Engineer: The target is a TfoX N-terminal domain-containing protein from a Chloroflexota bacterium, possibly just one domain: MAKEYLERLSAFVVDATSDLSGNIDLECKHFFSGAALYADGRICVSLTPVGLAIKLPEETKDNLLKDKKAVPLTYFPEGPAKKGYALFVGGVGEGSEMLHGYVKESIEFVLALPAPKRKRK

The starting binder is a nanobody: QVQLQESGGGLVQAGGSLRLSCAASGSSFSTYTLGWYRQAPGKEREFVAGITSGGRTRYADSVKGRFTISRDNAKNTVYLQMNSLKPEDTAVYYCAVAANIGRIVGFTPNGKFDYWGQGTQVTVSS

Here is the predicted structure of the unmutated complex.
């Protein structure tokens, strides 16, 4: 179960970053019941049973919610929305290529955030 | 511990081809992410090609269309087919293994690979 999420997220990230360059430490790791992508130790994307969550700039996230292309990230029906994330409930699969741009935007966004950055690359 | 042994290097004329092989020890080869890096004299080691456990590939721009990475899980071996070789391809070529399936290769100059081979020399004469 958790291994499947790690494999699926890693494959998706390889595809989504095929034209991205830079000296970035990109790694998918286990994250609760699923997996998450970290850029220089900062979490950007997670794939869990609730779907694919992408940490994005507020304007991008708000536009996705307004256009009903994503929903707020919650882990249970009456739980609090996790700030800064857009949730794609369909996860990864056929048609998720349209999300590649958001993954790249998320990586750039989290790399620009203030510390704390983990040391090892 | 994973031990890696490259082979297939040598001297070749420009326009020629070589196939590099890298045999890996261990029973978990099918789960590894594998890569090829190269280092020319006086330069930093650079990414050449990578292949995930699921077979997805990634190439440096300088080698796209000329080089092909592949893996044979039954033989615990990763290959680099190098076609249309140029003098600027002259370098020591290293194979590398990331035991963590989540490692996304091709971004850092040295990569975040767990194990490295000792390298094989490729020399392309003009």
């Amino acid at each position: 179960m958790a291994k499947e999420y790690l494999e699926r997220l890693s494959a998706f990230v390889v595809d989504a970053t095929s034209d991205l360059s830079g000296n970035i430490d990109l790694e998918c790791k286990h994250f609760f019941s699923g997996a998450a992508l970290y850029a220089d130790g900062r979490i950007c994307v997670s794939l869990t049973p609730v779907g694919l969550a992408i940490k994005l700039p507020e304007e991008t996230k708000d536009n996705l919610l307004k256009d009903k292309k994503a929903v707020p990230l919650t882990y249970f029906p009456e739980g609090p929305a996790k700030k800064g994330y857009a949730l794609f409930v369909g996860g990864v699969g056929e048609g998720s290529e349209m999300l590649h741009g958001y993954v790249k935007e998320s990586i750039e966004f989290v790399l620009a955030l203030p510390a704390p950055k983990r040391k090892r690359k | 511990q994973v031990q890696l042994q490259e082979s297939g290097g040598g001297l070749v004329q420009a326009g020629g081809s070589l196939r590099l092989s890298c045999a890996a020890s261990g029973s978990s080869f099918s789960t590894y992410t594998l890569g090829w890096y190269r280092q020319a004299p006086g330069k930093e080691r650079e990414f050449v090609a990578g292949i995930t456990s699921g077979g997805r590939t990634r190439y440096a721009d300088s080698v796209k269309g000329r080089f092909t990475i592949s893996r044979d899980n039954a033989k615990n071996t990763v290959y680099l087919q190098m076609n249309s070789l140029k003098p600027e391809d002259t370098a020591v070529y290293y194979c590398a293994v990331a035991a963590n399936i989540g490692r996304i290769v091709g971004f850092t100059p040295n990569g975040k690979f767990d194990y490295w081979g000792q390298g094989t020399q490729v020399t392309v004469s003009s």

Where do they meet?

Analyst: All structures and outcomes here are computational predictions, not assay results. Numbering runs sequentially along each chain. The binder's CDR3 lies against a target helix bearing Ser10, Val13 and Val14, and pairs with the strand from Leu26 to Cys28. CDR2 reaches the target's Asp15 and Thr17.

Engineer: The first round changes the binder's Gly102Val. Is it predicted to bind more strongly than the starting design, our baseline?

Analyst: No, it appears far weaker, with no reliable pose. Gly102 forms a backbone hydrogen bond with the target's Cys28, and a branched side chain probably crowds that close approach.

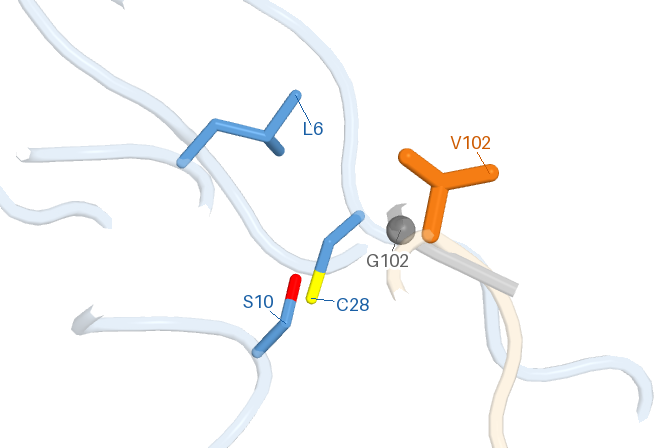
Gly102Val near the target's Leu6, Ser10 and Cys28, with the old side chain gray, the new orange and target residues blue. These views use one predicted model apiece and draw its polar contacts as dashes; a bond that most other predictions lack is treated as absent in the text.

Engineer: With Arg58Tyr, Arg103His and Ile104Gln together, does the binder still hold on as well?

Analyst: No, its predicted hold is much poorer, and its placement uncertain. In the baseline, Arg58 hydrogen-bonds to the target's Thr17, Arg103 forms salt bridges with Asp25 and Glu27, and Ile104 nestles against Val13, Val14 and Leu26. Two charges and a hydrophobic side chain go at once, so no single change can be blamed.

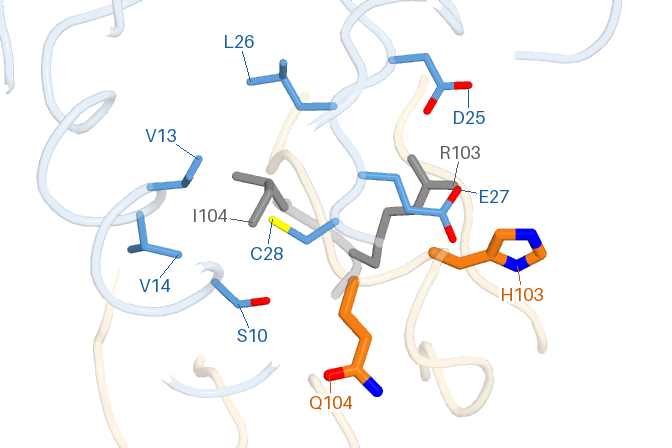
Ile104Gln and Arg103His, overlaid on the baseline pose, near the target's Val13, Val14 and Asp25 to Cys28.

Engineer: True or false: Thr108Gly would cost some binding.

Analyst: True, a large loss is predicted, with no dependable pose. Thr108 only brushes the target from Gly22 to Asp25, so its contacts don't explain this.

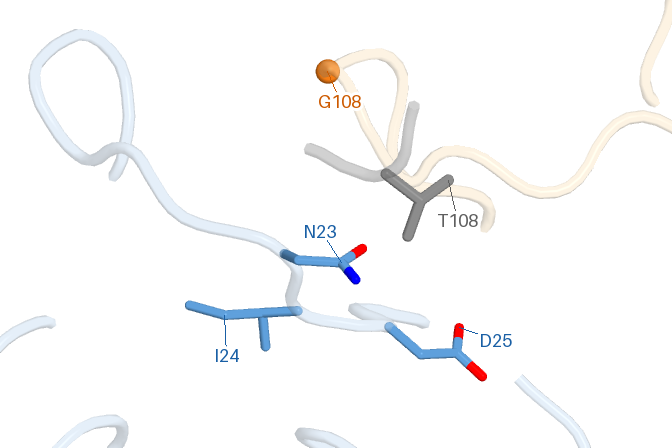
Thr108Gly, overlaid on the baseline pose, beside the target's Asn23, Ile24 and Asp25.

Engineer: Is Asn100Phe predicted to bind more strongly?

Analyst: No, far more weakly, and it has no clear placement. The binder's Asn100 hydrogen-bonds to the target's Glu27, which a phenyl ring cannot do.

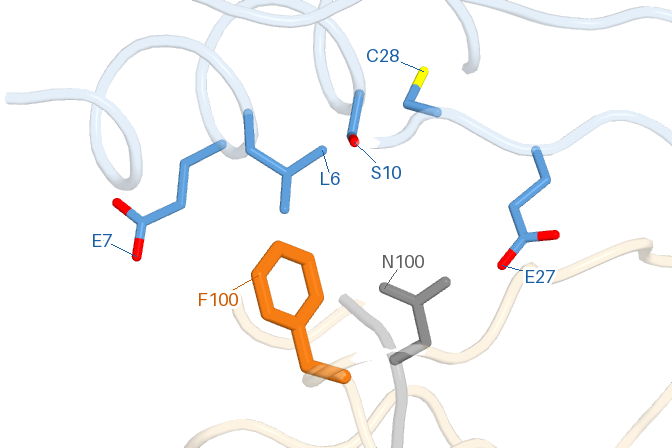
Asn100Phe, overlaid on the baseline pose, near the target's Leu6, Glu27 and Cys28.

Engineer: Does Asn100Met hold on as well as the baseline?

Analyst: No, it is expected to hold far less well, again without a trustworthy pose. Flexible methionine fares like rigid phenylalanine, suggesting that this arrangement favors a small polar partner for the target's Glu27.

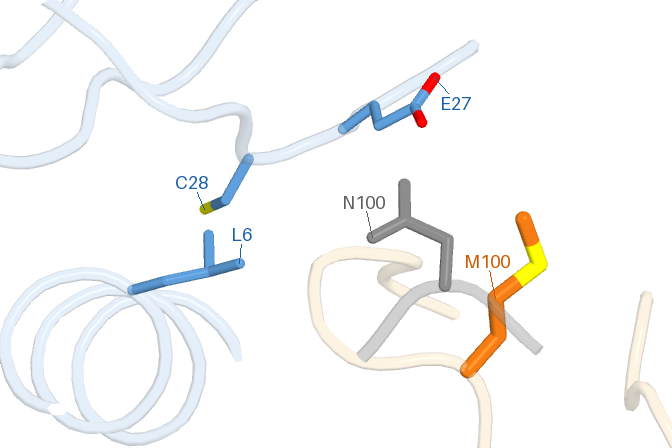
Asn100Met near the target's Leu6, Glu27 and Cys28.

Engineer: True or false: Gly102Lys would cost binding.

Analyst: True, the predicted loss is large and the pose unresolved. Lysine differs from valine in shape and charge, so the likely shared problem is finding room for a side chain beside the target's Cys28.

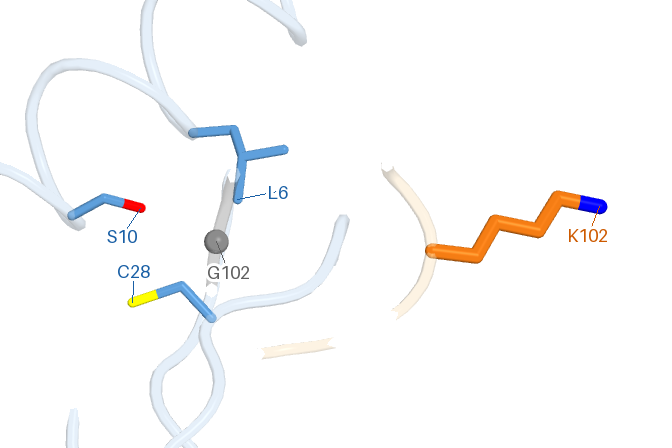
Gly102Lys, overlaid on the baseline pose, near the target's Leu6, Ser10 and Cys28.

Engineer: Is the combination of Arg103Val, Gly106Leu and Thr108Gly predicted to bind more strongly?

Analyst: Yes, it appears stronger, and all three enter the baseline. Val103 gives up arginine's salt bridges and only grazes the target's Leu26 and Glu27. Leu106 rests against the target's Leu26, where glycine had no lasting contact, while Gly108 makes no consistent contact.

The pose also shifts. The binder's Thr52 now meets Val14 and hydrogen-bonds to Asp15, and Arg58 touches Asp19. Three links disappear: Arg56 to the target's Asp15 charge, Arg58 to its Thr17 backbone, and Asn100 to its Glu27. Added hydrophobic packing may help, but no change is isolated here. Thr108Gly, harmful alone, is tolerated in this company.

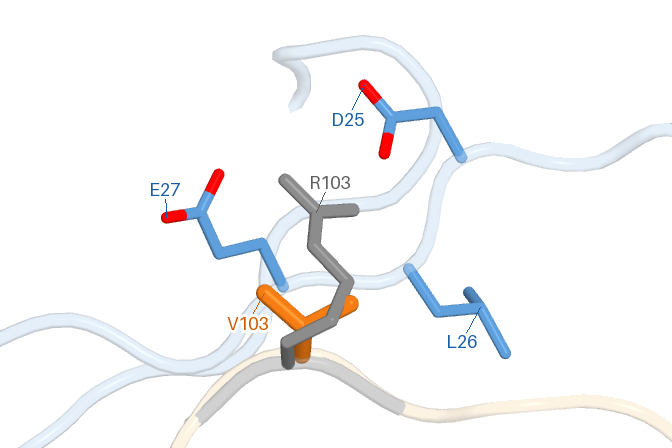
Arg103Val beside the target's Asp25, Leu26 and Glu27.

Engineer: Does Leu106Pro hold on as well as this new baseline?

Analyst: No, the modelled hold is much weaker, with no convincing pose. Proline probably loses leucine's reach to the target's Leu26, and may also distort the loop.

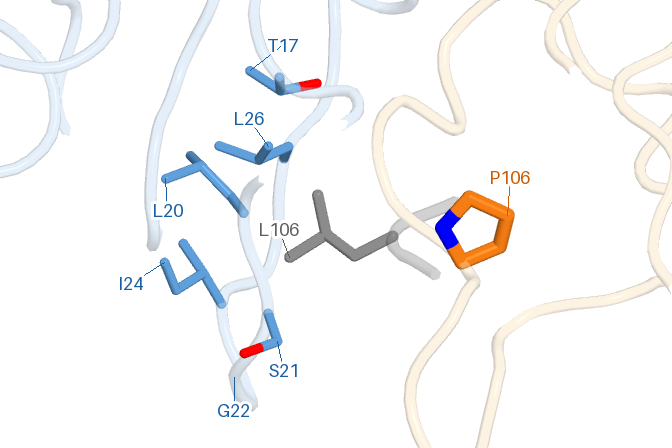
Leu106Pro, overlaid on the baseline pose, near the target's Leu20, Ile24 and Leu26.

Engineer: True or false: Thr52Ser would cost binding.

Analyst: True, much is predicted to be lost, and the placement is doubtful. Thr52 both touches the target's Val14 and hydrogen-bonds to Asp15. Serine keeps the hydroxyl, so the missing methyl seems to matter, perhaps for packing or for orienting that bond.

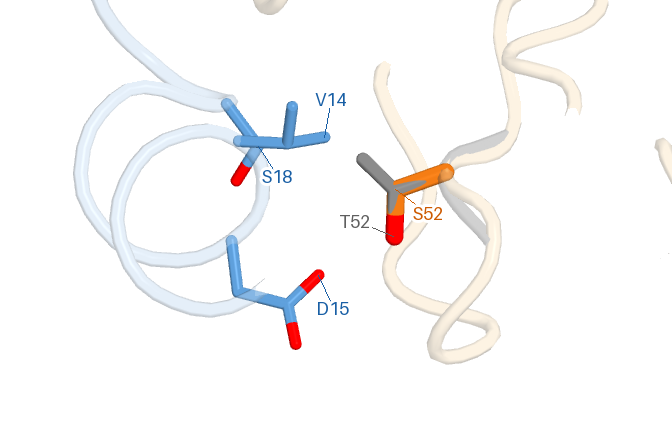
Thr52Ser, overlaid on the baseline pose, near the target's Val14, Asp15 and Ser18.

Engineer: Is Ile104Asp predicted to bind more strongly?

Analyst: No, it appears far weaker and finds no reliable pose. Ile104 sits among the target's Ser10, Val13, Val14, Leu26 and Cys28, with a backbone hydrogen bond to Leu26. Burying a charge in that largely nonpolar patch is probably costly.

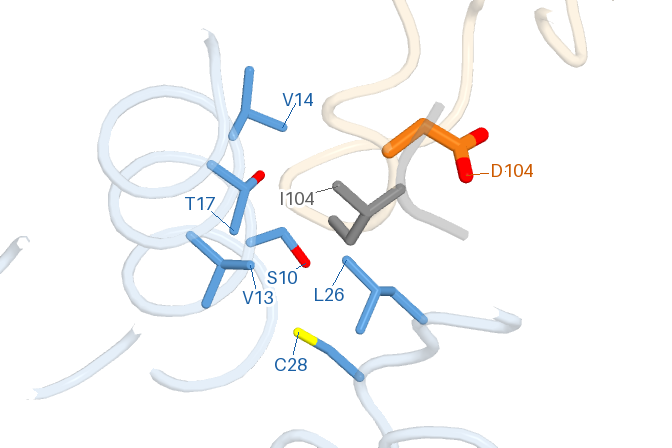
Ile104Asp, overlaid on the baseline pose, among the target's Val13, Val14, Leu26 and Cys28.

Engineer: With Gly54Leu, Arg56Tyr and Gly102Ile, does the binder hold on as well?

Analyst: No, the prediction is far poorer, with no settled placement. In the baseline, Gly54 skims the target's Asp15, Arg56 lies against Asp15 and Ser18, and Gly102's backbone bonds to Ser10 and Cys28. Crowding at 102 would fit earlier rounds, but the three effects can't be separated.

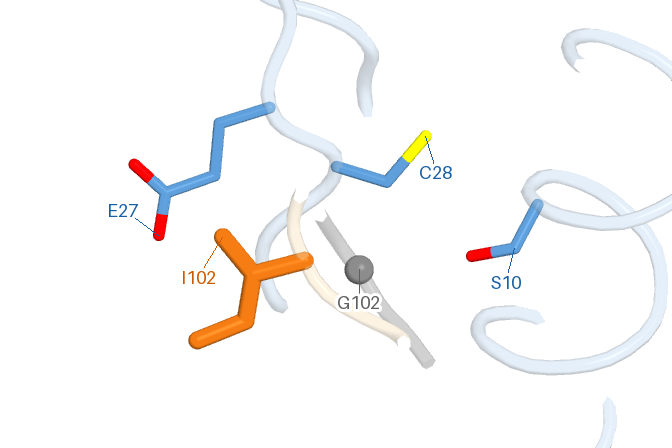
Gly102Ile, overlaid on the baseline pose, near the target's Ser10, Glu27 and Cys28.

Engineer: True or false: Leu34Ile, in CDR1, would cost binding.

Analyst: False; a large gain is predicted, and it joins the baseline. Neither side chain keeps contact with the target, though the binder's Arg58 gains a hydrogen bond to the target's Ser21. Altered packing within the nanobody might reposition its loops, but the contacts don't establish that.

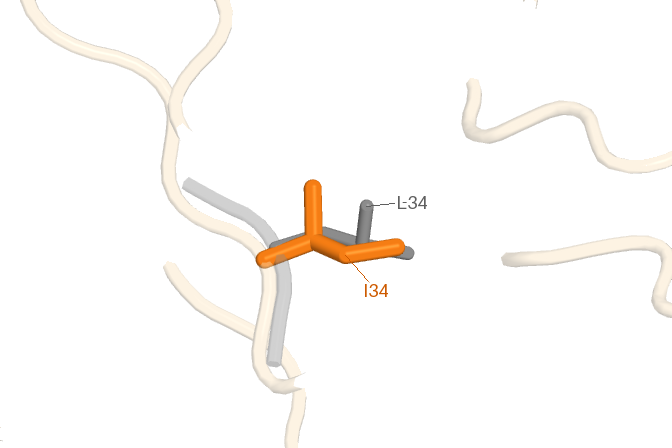
Leu34Ile, with no target residue close enough to be drawn.

Engineer: Is Phe107Val predicted to bind more strongly?

Analyst: No, much more weakly. Phe107 leans on the target's Ser18, whereas valine only brushes Ile24 and Asp25. The binder's Arg56 also loses the target's His100, and Arg58 loses Asp19, so the large ring may help seat the wider interface.

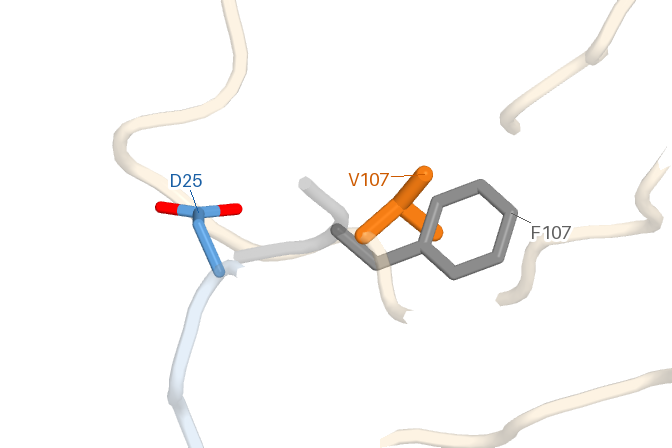
Phe107Val near the target's Asp25, with the old binder overlaid on the new pose.

Engineer: Does Arg56Lys hold on as well?

Analyst: Yes, and even better by prediction, so it becomes the baseline. Lysine keeps the packing against the target's Asp15 and the salt bridge with Glu97, while dropping arginine's hydrogen bond to Asp15's backbone and its contact with His100. Positive charge suits these acidic neighbors, but the contacts don't explain lysine's advantage.

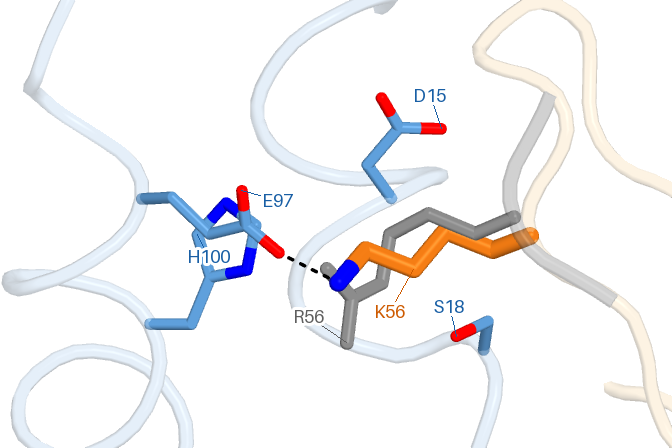
Arg56Lys among the target's Asp15, Ser18, Glu97 and His100.

Engineer: True or false: reverting with Val103Arg would cost binding.

Analyst: False; predicted binding is about the same, and the baseline keeps valine. Arginine merely grazes the target's Leu26, without regaining its original salt bridges. This side chain seems to contribute little in the shifted pose.

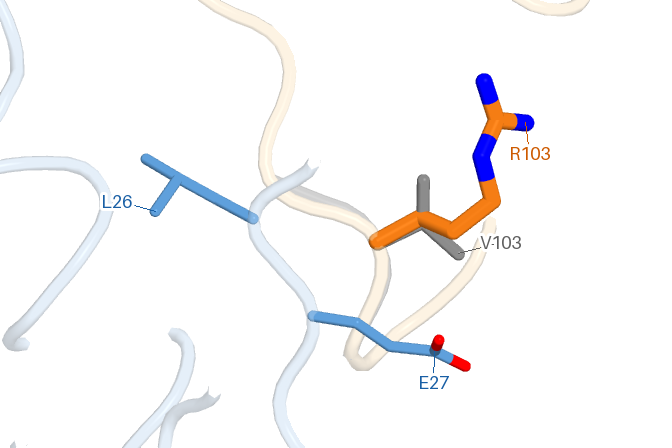
Val103Arg beside the target's Leu26 and Glu27.

Engineer: Are Thr33Asp, Thr52Ile and Lys56Phe together predicted to strengthen binding?

Analyst: No, the variant appears far weaker, its pose uncertain. Thr33 only skims the target's Val14, but the other changes remove Thr52's hydroxyl for Asp15 and Lys56's charge for Glu97. Aspartate also adds negative charge facing an acidic surface. Any of these could contribute.

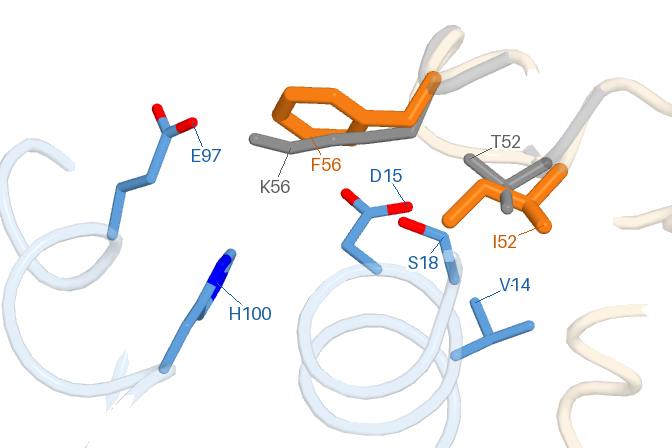
Lys56Phe and Thr52Ile, overlaid on the baseline pose, near the target's Val14, Asp15 and Glu97.

Engineer: Does Ile104Arg hold on as well?

Analyst: No, it is expected to hold far less well, with no credible placement. Both charges now fare badly here, suggesting that the patch around the target's Val13, Val14 and Leu26 needs a hydrophobic partner.

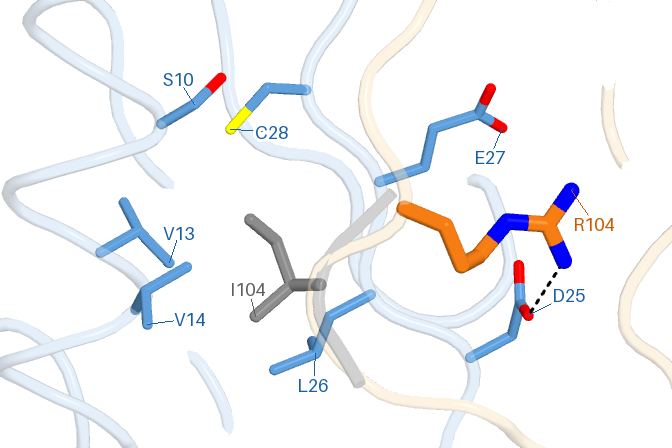
Ile104Arg among the target's Val13, Val14, Leu26 and Cys28.

Engineer: True or false: Thr52Leu would cost binding.

Analyst: True, a large loss is predicted, without a dependable pose. Leucine is bulkier and cannot hydrogen-bond to the target's Asp15. Taken with serine, this suggests that threonine's compact pairing of methyl and hydroxyl is what fits.

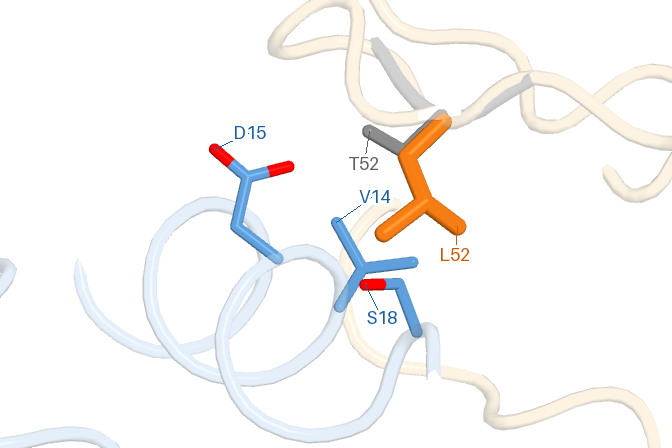
Thr52Leu, overlaid on the baseline pose, near the target's Val14, Asp15 and Ser18.

Engineer: Which design comes out best overall?

Analyst: The one carrying Leu34Ile, Arg56Lys, Arg103Val, Gly106Leu and Thr108Gly. It is predicted to bind far better than the start, with a confidently modelled interface.

Its sequence is: QVQLQESGGGLVQAGGSLRLSCAASGSSFSTYTIGWYRQAPGKEREFVAGITSGGKTRYADSVKGRFTISRDNAKNTVYLQMNSLKPEDTAVYYCAVAANIGVIVLFGPNGKFDYWGQGTQVTVSS

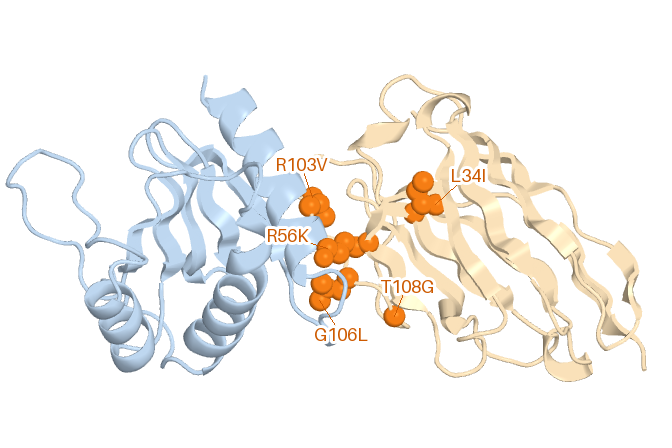
The final complex, with the target pale blue, the binder pale orange and side chains differing from the start as orange spheres.

Engineer: What does this target want from a binder?

Analyst: The predictions favor a hydrophobic CDR3 held close by backbone hydrogen bonds. Gly102 bonds to the target's Ser10 and Cys28, and Ile104 covers the patch around Val13, Val14 and Leu26. Leu106 extends that packing to the target's Leu20 and Ile24, while Phe107 rests on Ser18. Ile101, never varied, lies against Leu6 and Glu7.

In CDR2, they favor polar and positive partners: Thr52 for the target's Val14 and Asp15, Lys56 for Asp15 and Glu97, and Arg58 for Asp19 to Ser21, though Arg58 is never changed alone. Gly54's backbone also bonds to Asp15. Away from the interface, isoleucine is preferred to leucine at binder position 34, while 103 accepts valine or arginine.

They disfavor bulk at 102, charge at 104, proline at 106, valine at 107, serine or leucine at 52 and, in the starting pose at least, large nonpolar residues at 100.